Researcher: The target is a bacterial sulfurtransferase of the TusA family: MKHDYEIDTFGLSCPVPIMKVAEEFKNIPEGSVLKVVASDEGIVEDLKSYCKKTNHEFLSYEISLPEYIVYVKK

The starting binder is an antibody Fv: VH: QVQLVQSGAEVKKPGASVKVSCKASGYTSTKGPNNWMRQAPGQGLEWMGWIIPEDGSTTYADKFQGRVTFTLDTSISTAYMELSRLRSDDTAVYYCARPSHGSSSITFSKWGQGTLVTVSS VL: DVVMTQSPLSLPVTLGQPASISCRSSQSLANEEGFYFLHWYLQKPGQSPQLLIYLAMLQPWGVPDRFSGSGSGTDFTLKISRVEAEDVGVYYCMQSLQPPYTFGQGTKLEIK

Predicted starting complex, target first:
């Protein structure tokens, strides 16, 4: 999926990856697509809940072990 | 889906020890801490500590330090809690819990069914 | 140790009405990134506790949308927008910022 920004949270465990997403969202424009690379399978559920609660958009995810890749939109 | 199945109820005399097992099934994830809690009859929840499967390291709440031991047998996906020198106020339901995903210790999303340990003369 | 104080300890509610439970900690539950390590559990009669809310506001899959969490610092709230019969039980807040992890005393929700 095409994206505007990317962060790497590989090797980090819940809740650190969603914390890094929240911080990155402060620094990118509205409507930007952020690619999140993680090794923690929990990132998918965490970001679905985070986007729902913060009115951001959960777009999609891919699994390419050992990576979980999630796309979210500010 | 992950299930945590605990060993059956136990009746013990003061001064004895008890060992409660907690077997994980359904999923193969062994990451993330195995936590132990207890709940005395009619009372609230109390955290006892955790064991980290990745390196076997343990953290015990101070009031249990010296009396409790957590161990793992990763070959059968089973965690153990042993509490020694039992006394009547150790009567409680003992729970194991772990995250359902990742290695985080912040979410106890999967709980065992509980094991009643009764300590009486 | 971080002391967790819930109020009320007993909460009779009419079916279909909102409910609100307060949890107060003896120190801030924020980590260095500003996330609050405060979680809510429900223990239904005769059952093990189940996670309702984590990190003060996030909701695990399968938890009904009528449950919501809010708060910051030392002051947190669980809200149920419309109480159903299946919501009966004891609600606990818990902190996991630092060991020992500690629970509130519990709030018993009953239908009146």

Where do they meet?

Modeller: The site is mostly helical, spanning I18 to K26 and E41 to T54, with loop residues S13, C14, P15 and D40 alongside. Binder residues carry VH or VL, unprefixed ones are the target's, and numbering is sequential along each chain. At the start, CDR-L1 lies against P15, I18, M19 and A22, CDR-L2 meets E45, S49 and Y50, and CDR-H3 reaches C14, P15 and E41. All structures and binding effects here are model predictions, so experiments could show something different.

Researcher: What happens with VH K31R, VH S103G and VL M57F together?

Modeller: The variant scores above the start and becomes the running best. In CDR-L2, VL M57 contacts only Y50, whereas phenylalanine also reaches K53 and T54, plausibly because its ring covers more of the helix. VH R31 in CDR-H1 gains faint contact with S13 and D40, VH 103 in CDR-H3 stays marginal, and VL N31 loosens from M19. No mutation can be credited separately, and all three carry forward.

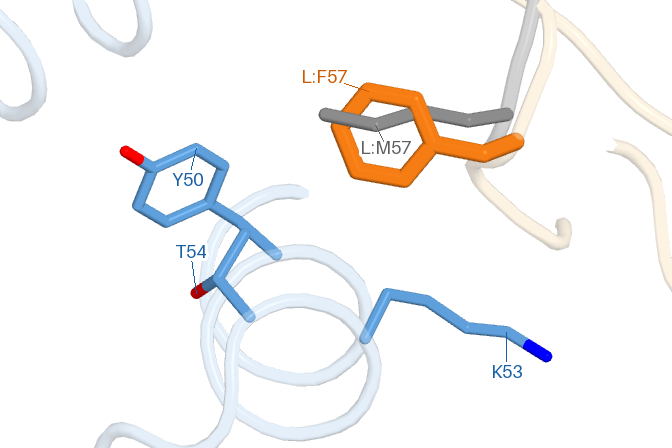
VL M57F is shown beside Y50, K53 and T54, with the old side chain gray, the new one orange and target residues blue. Only one of the repeated predictions is pictured each time, with dashes for its possible hydrogen bonds; the text follows the consensus of the predictions, so the two can differ.

Researcher: What about VL N31V in CDR-L1?

Modeller: It is superior by the score and joins the running best. Asparagine only grazes M19, while valine sits against it, and a nonpolar side chain probably suits methionine better. Nearby, VL E32 replaces VL E33 against M19, while VH H101 gains contact with G42 and VH I106 with C14.

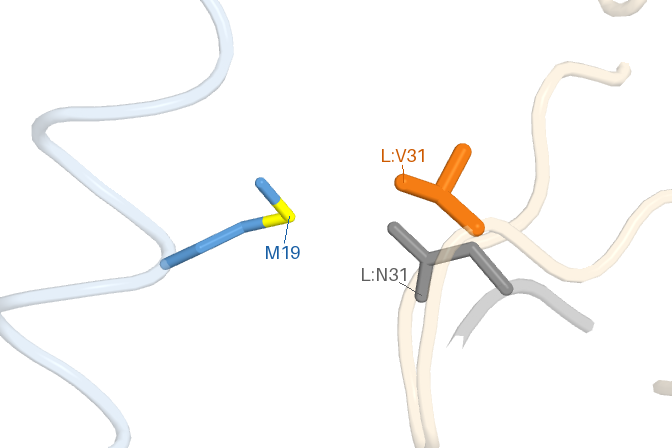
VL N31V is shown with target M19.

Researcher: How do VL F37H, VL F57T and VL L58I fare?

Modeller: They score far below the running best and are dropped. Beforehand, VL F37 rests on P15, VL F57 on Y50 and K53, and VL L58 on S49 and Y50. The variant cannot be placed reliably, so its contacts are unknown. Making both phenylalanines more polar while reshaping the leucine may spoil the hydrophobic fit.

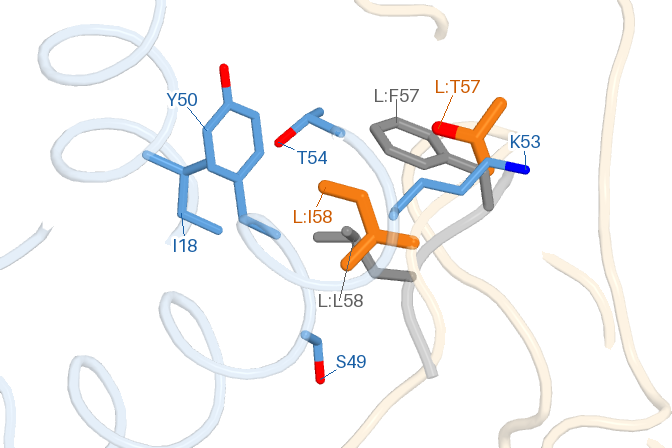
VL L58I and VL F57T appear with target I18, S49, Y50, K53 and T54.

Researcher: And the charge reversal VH E54K in CDR-H2?

Modeller: It scores about level with the running best and is not kept. Neither side chain makes lasting contact with the target, which probably explains the indifference to charge. VH I106 loses its contact with C14 at no evident cost.

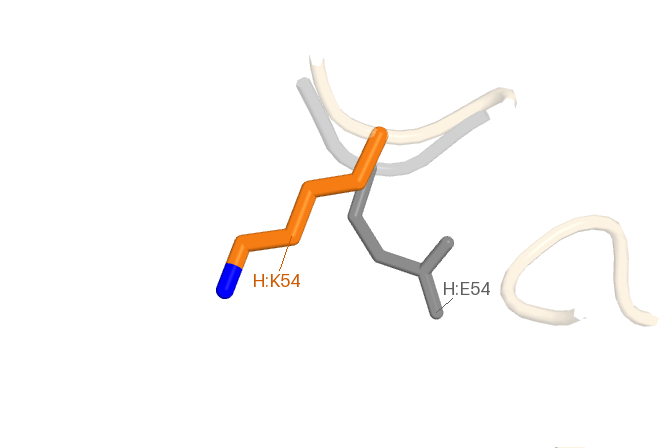
VH E54K is shown with no target residue near enough to draw.

Researcher: What does VL L58H do?

Modeller: This variant is expected to be a much weaker binder, so leucine stays. The leucine lies against S49 and Y50, but with histidine no trustworthy arrangement emerges. A polar, rigid ring may fit that spot poorly.

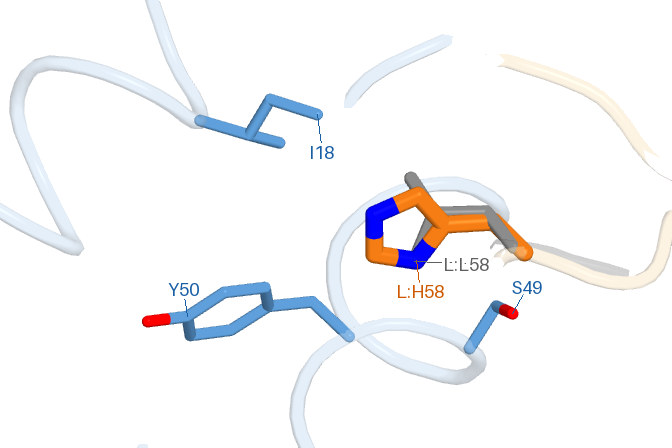
VL L58H is overlaid on the earlier design's pose beside target I18, S49 and Y50.

Researcher: And VL L58I by itself?

Modeller: It is far inferior by the score and is discarded. Isoleucine keeps contact with S49 but loses Y50, and the backbone hydrogen bond between VL W61 and E45 disappears. A new hydrogen bond from VH T28 to E41 does not compensate. Since the isomers differ only in branching, shape seems to matter here beyond hydrophobicity.

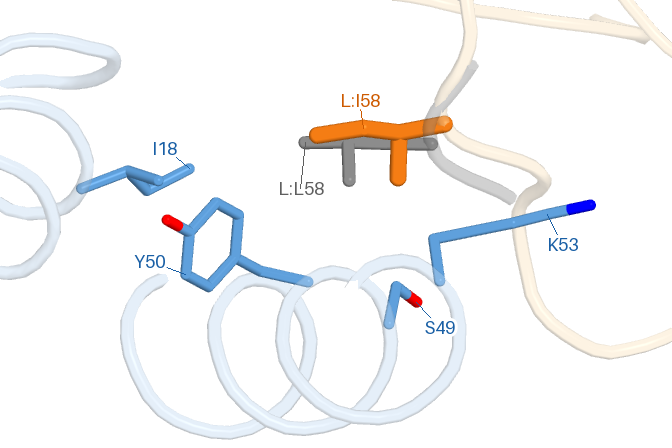
VL L58I is shown among target I18, S49, Y50 and K53.

Researcher: What comes of VH H101S with VH I106T in CDR-H3?

Modeller: The pair scores below the running best and is left out. VH H101 leans on G42, and VH I106 on C14 and P15. Serine only skims D40 and G42, and threonine retains just a trace of the isoleucine's contacts. The smaller side chains probably leave this patch less covered, though their effects cannot be separated.

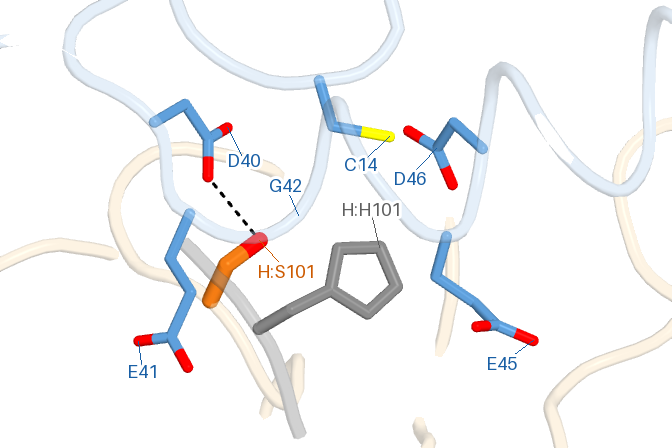
VH H101S appears with target C14, D40, E41, G42, E45 and D46.

Researcher: How about VL L55S with VL L58F?

Modeller: The variant scores far below the running best, which stands. These CDR-L2 leucines bridge the site, VL L55 touching P15 and VL L58 touching S49 and Y50. Their replacements give no dependable placement. Serine may offer the proline too little surface, and phenylalanine may crowd the helix.

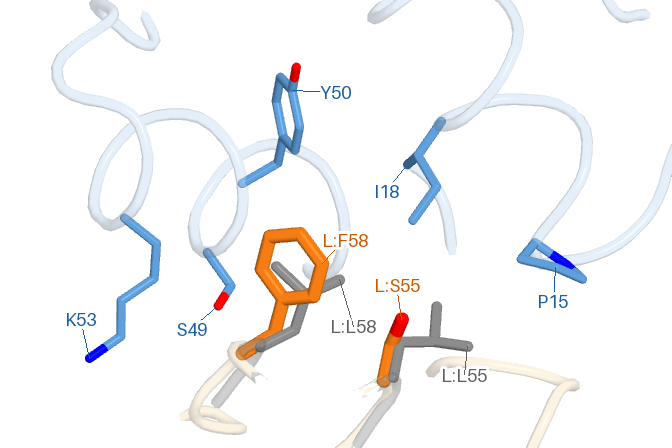
VL L58F and VL L55S are overlaid on the earlier pose with target P15, I18, S49, Y50 and K53.

Researcher: What is the effect of VL F35L in CDR-L1?

Modeller: A much weaker binder is expected, and the mutation is dropped. The phenylalanine spans a hydrophobic patch formed by I18, M19 and A22, while with leucine the binding geometry is unresolved. Leucine is also nonpolar, so the ring's breadth and flatness probably count.

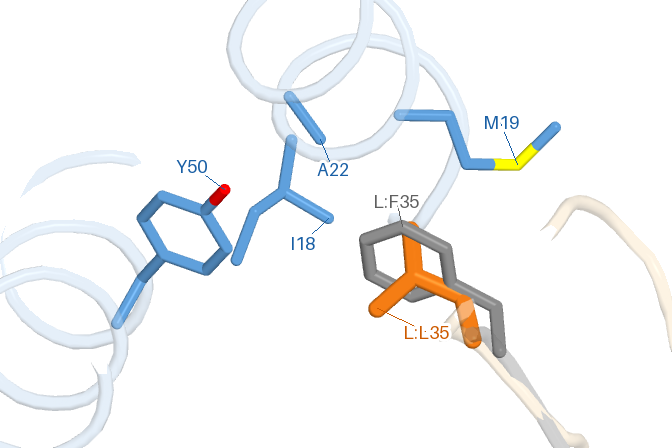
VL F35L is shown with target I18, M19, A22 and Y50.

Researcher: And VH T28I, VL Y54N and VL F57L?

Modeller: Together they are far inferior by the score, and none is kept. VL Y54, a framework residue, lies against D46 and hydrogen bonds to it. VL F57 covers Y50 and K53, and VH T28 only brushes E41. The new contacts are uncertain, but asparagine may be too short to reach D46, and leucine may cover less of the helix.

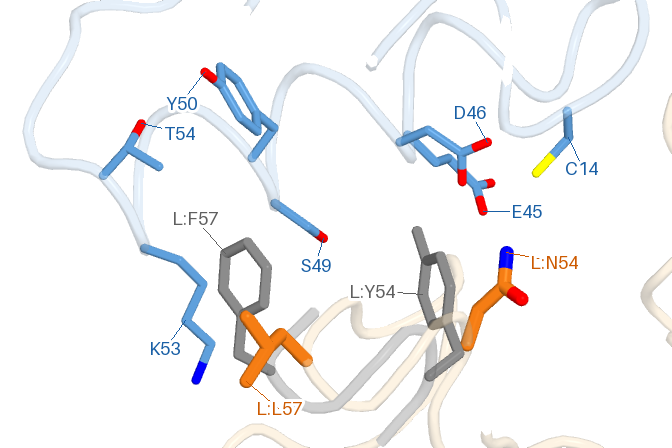
VL Y54N and VL F57L appear with target residues including D46, Y50 and K53.

Researcher: What about VH S100R, VL F35D and VL F37L?

Modeller: That combination scores far below the running best and is set aside. VH S100 in CDR-H3 has only glancing contact with E45, whereas the phenylalanines cover P15, I18, M19 and A22. No convincing complex is predicted. A charged aspartate on that nonpolar surface is a likely liability, and the arginine's own effect cannot be read.

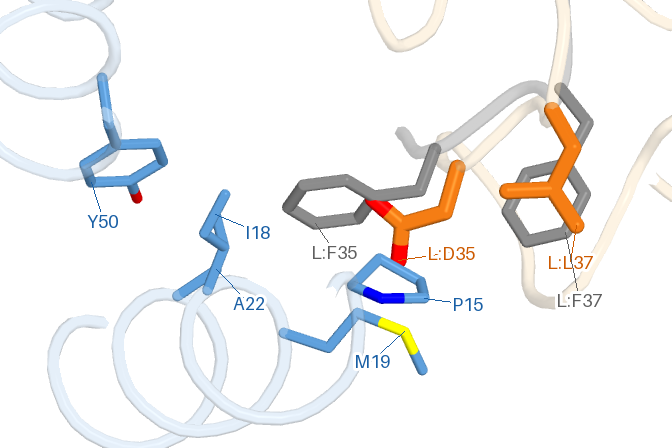
VL F35D and VL F37L are shown with target P15, I18, M19, A22 and Y50.

Researcher: How does VL Y54A with VL L58Y compare?

Modeller: It is expected to be a far weaker binder and is not adopted. Alanine cannot supply the tyrosine's hydrogen bond to D46, and a tyrosine at VL 58 may be the wrong shape beside S49 and Y50. These explanations rest on the old contacts, since the variant's position is uncertain.

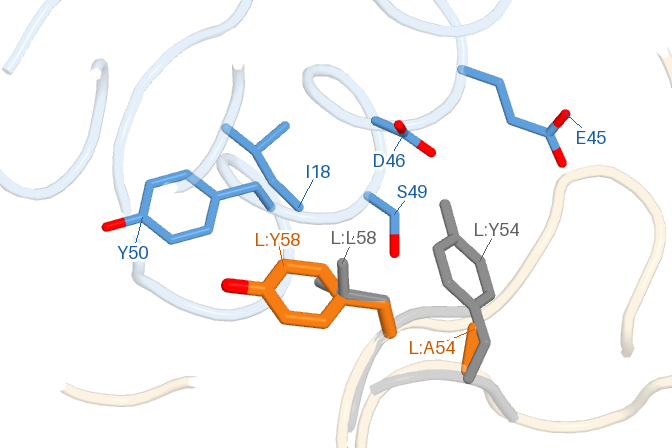
VL L58Y and VL Y54A are overlaid on the earlier pose with target I18, E45, D46, S49 and Y50.

Researcher: And VH G103L?

Modeller: The score is essentially unchanged, and glycine stays. Glycine grazes S13 and D40, while leucine grazes D46 instead. Neither settles against the target, suggesting that this CDR-H3 position has room for bulk but gains little from it.

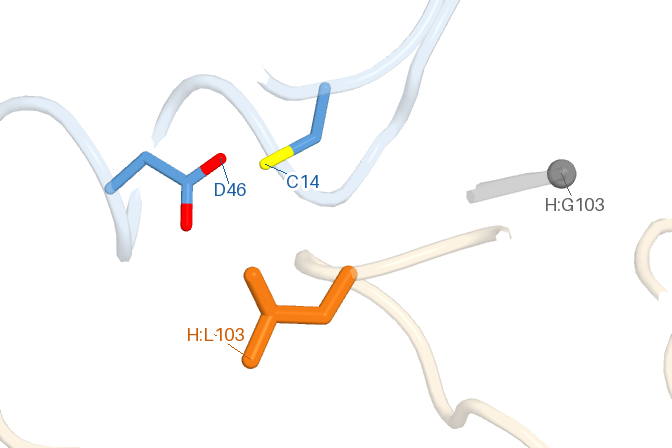
VH G103L is shown near target C14 and D46, with the old binder overlaid on the new pose.

Researcher: What happens with VL L55Y and VL L58F?

Modeller: The variant is far inferior by the score, so both leucines remain. Aromatic rings replace the side chains that meet P15, S49 and Y50, and no reliable binding mode results. Both serine and tyrosine at VL 55 accompany VL L58F, so that shared mutation could explain both results, leaving the preference at VL 55 open.

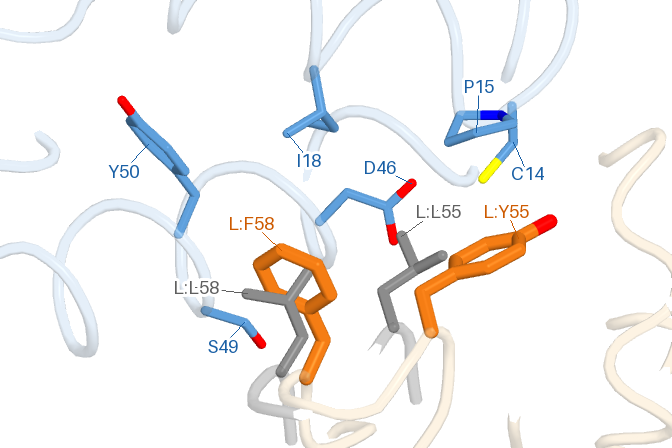
VL L58F and VL L55Y appear with target residues including P15, S49 and Y50.

Researcher: What if VH G103S and VL V31N restore the starting residues?

Modeller: The variant scores below the running best, so neither reversion is kept. Serine loses the glycine's faint contacts, and asparagine again only skims M19. VL E33 replaces VL E32 against M19, and VL L55 loses contact with P15. This agrees with the earlier gain from valine alone, though VH G103S may contribute.

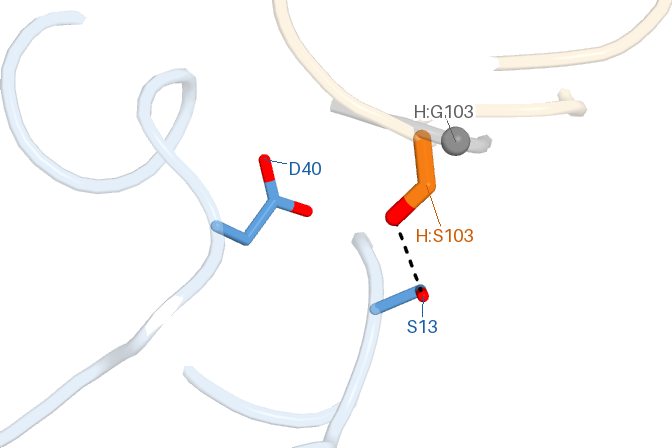
VH G103S is shown with target S13 and D40.

Researcher: How does VL L58V do?

Modeller: It scores far below the running best and is rejected. Its placement is too uncertain to read contacts from. Valine is shorter than leucine and, like isoleucine, branches next to the backbone, so it may fail to fill the space by S49 and Y50.

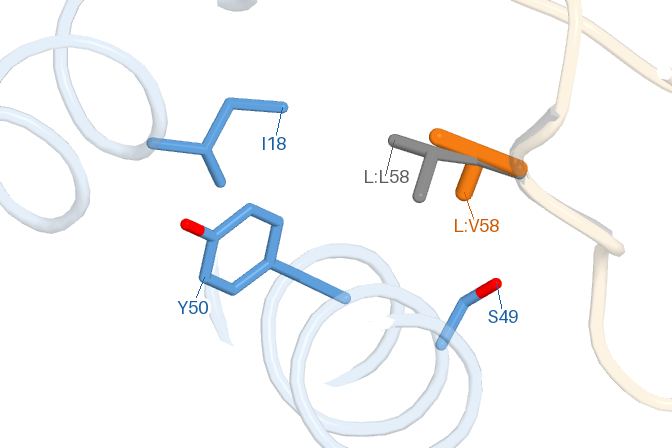
VL L58V is overlaid on the earlier pose beside target I18, S49 and Y50.

Researcher: And VL F35Y with VL Y54H?

Modeller: The expectation is a much weaker binder, and neither mutation stays. Both positions remain aromatic, yet the complex is poorly defined. The added hydroxyl may be unwelcome by I18, M19 and A22, or the shorter histidine may miss D46. The pair cannot distinguish these possibilities.

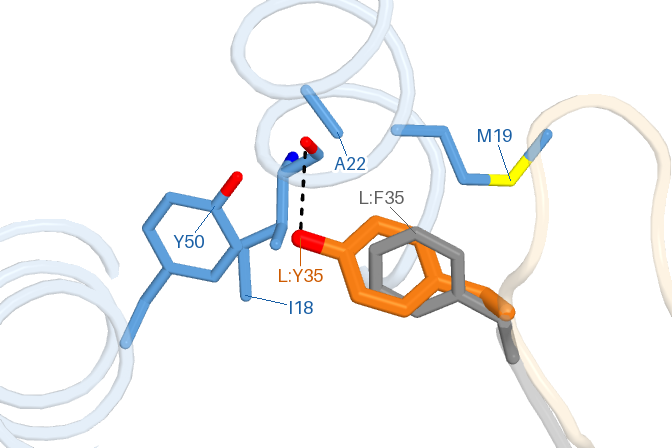
VL F35Y appears with target I18, M19, A22 and Y50.

Researcher: What about VH S100R with VL Y36S?

Modeller: This variant is superior by the score and becomes the running best. Where serine hardly reaches E45, arginine forms salt bridges with E45 and D46, its long, positive side chain complementing the acidic pair. VL 36 in CDR-L1 has no persistent target contact before or after. Nearby VL E33 gains contact with A22 and E23, although E23 shares its negative charge. The salt bridges are a plausible cause, but an indirect effect of VL Y36S remains possible.

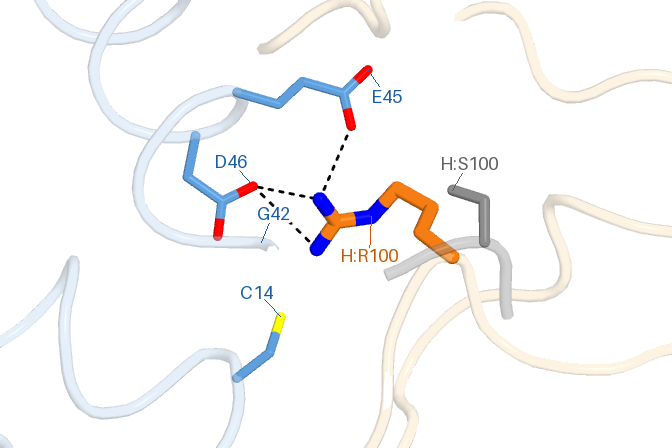
VH S100R is shown with target C14, G42, E45 and D46.

Researcher: Which design is best overall?

Modeller: The one carrying VH K31R, VH S100R, VH S103G, VL N31V, VL Y36S and VL M57F. It scores far above the start, with moderate confidence in its predicted interface. Its sequence is: VH: QVQLVQSGAEVKKPGASVKVSCKASGYTSTRGPNNWMRQAPGQGLEWMGWIIPEDGSTTYADKFQGRVTFTLDTSISTAYMELSRLRSDDTAVYYCARPRHGGSSITFSKWGQGTLVTVSS VL: DVVMTQSPLSLPVTLGQPASISCRSSQSLAVEEGFSFLHWYLQKPGQSPQLLIYLAFLQPWGVPDRFSGSGSGTDFTLKISRVEAEDVGVYYCMQSLQPPYTFGQGTKLEIK

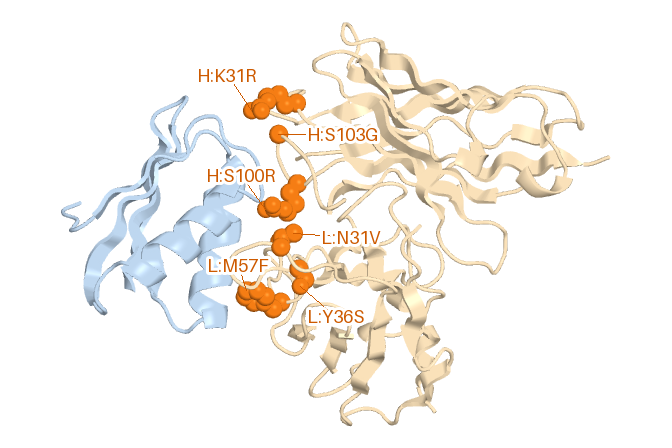
The whole final complex shows the target in pale blue, the binder in pale orange and side chains that differ from the start as orange spheres.

Researcher: What does this target want from a binder?

Modeller: The predictions favor closely fitted nonpolar side chains, mostly from VL. Single mutations give the clearest evidence: leucine at VL 58 against S49 and Y50, phenylalanine at VL 35 across I18, M19 and A22, and valine at VL 31 against M19. Contacts and combined mutations suggest, less firmly, keeping VL F57 over Y50 and K53, VL F37, VL L55 and VH I106 around P15, and VH H101 by E41 and G42.

They also favor polar partners for the acidic stretch, with VH R100 pairing with E45 and D46 and VL Y54 hydrogen bonding to D46. The final model adds hydrogen bonds from VH T28 to E41 and VH R31 to S13, backbone hydrogen bonds linking VL Q59 to S49 and VL W61 to E45, and salt bridges from VL E33 to K26 and VL D65 to K52.

The predictions argue against replacing VL L58 or VL F35, even with similar hydrophobic residues, and against combinations that shrink the contacting side chains or make them more polar. Little seems to come of changing VH 54 or enlarging VH 103, where the target is scarcely within reach.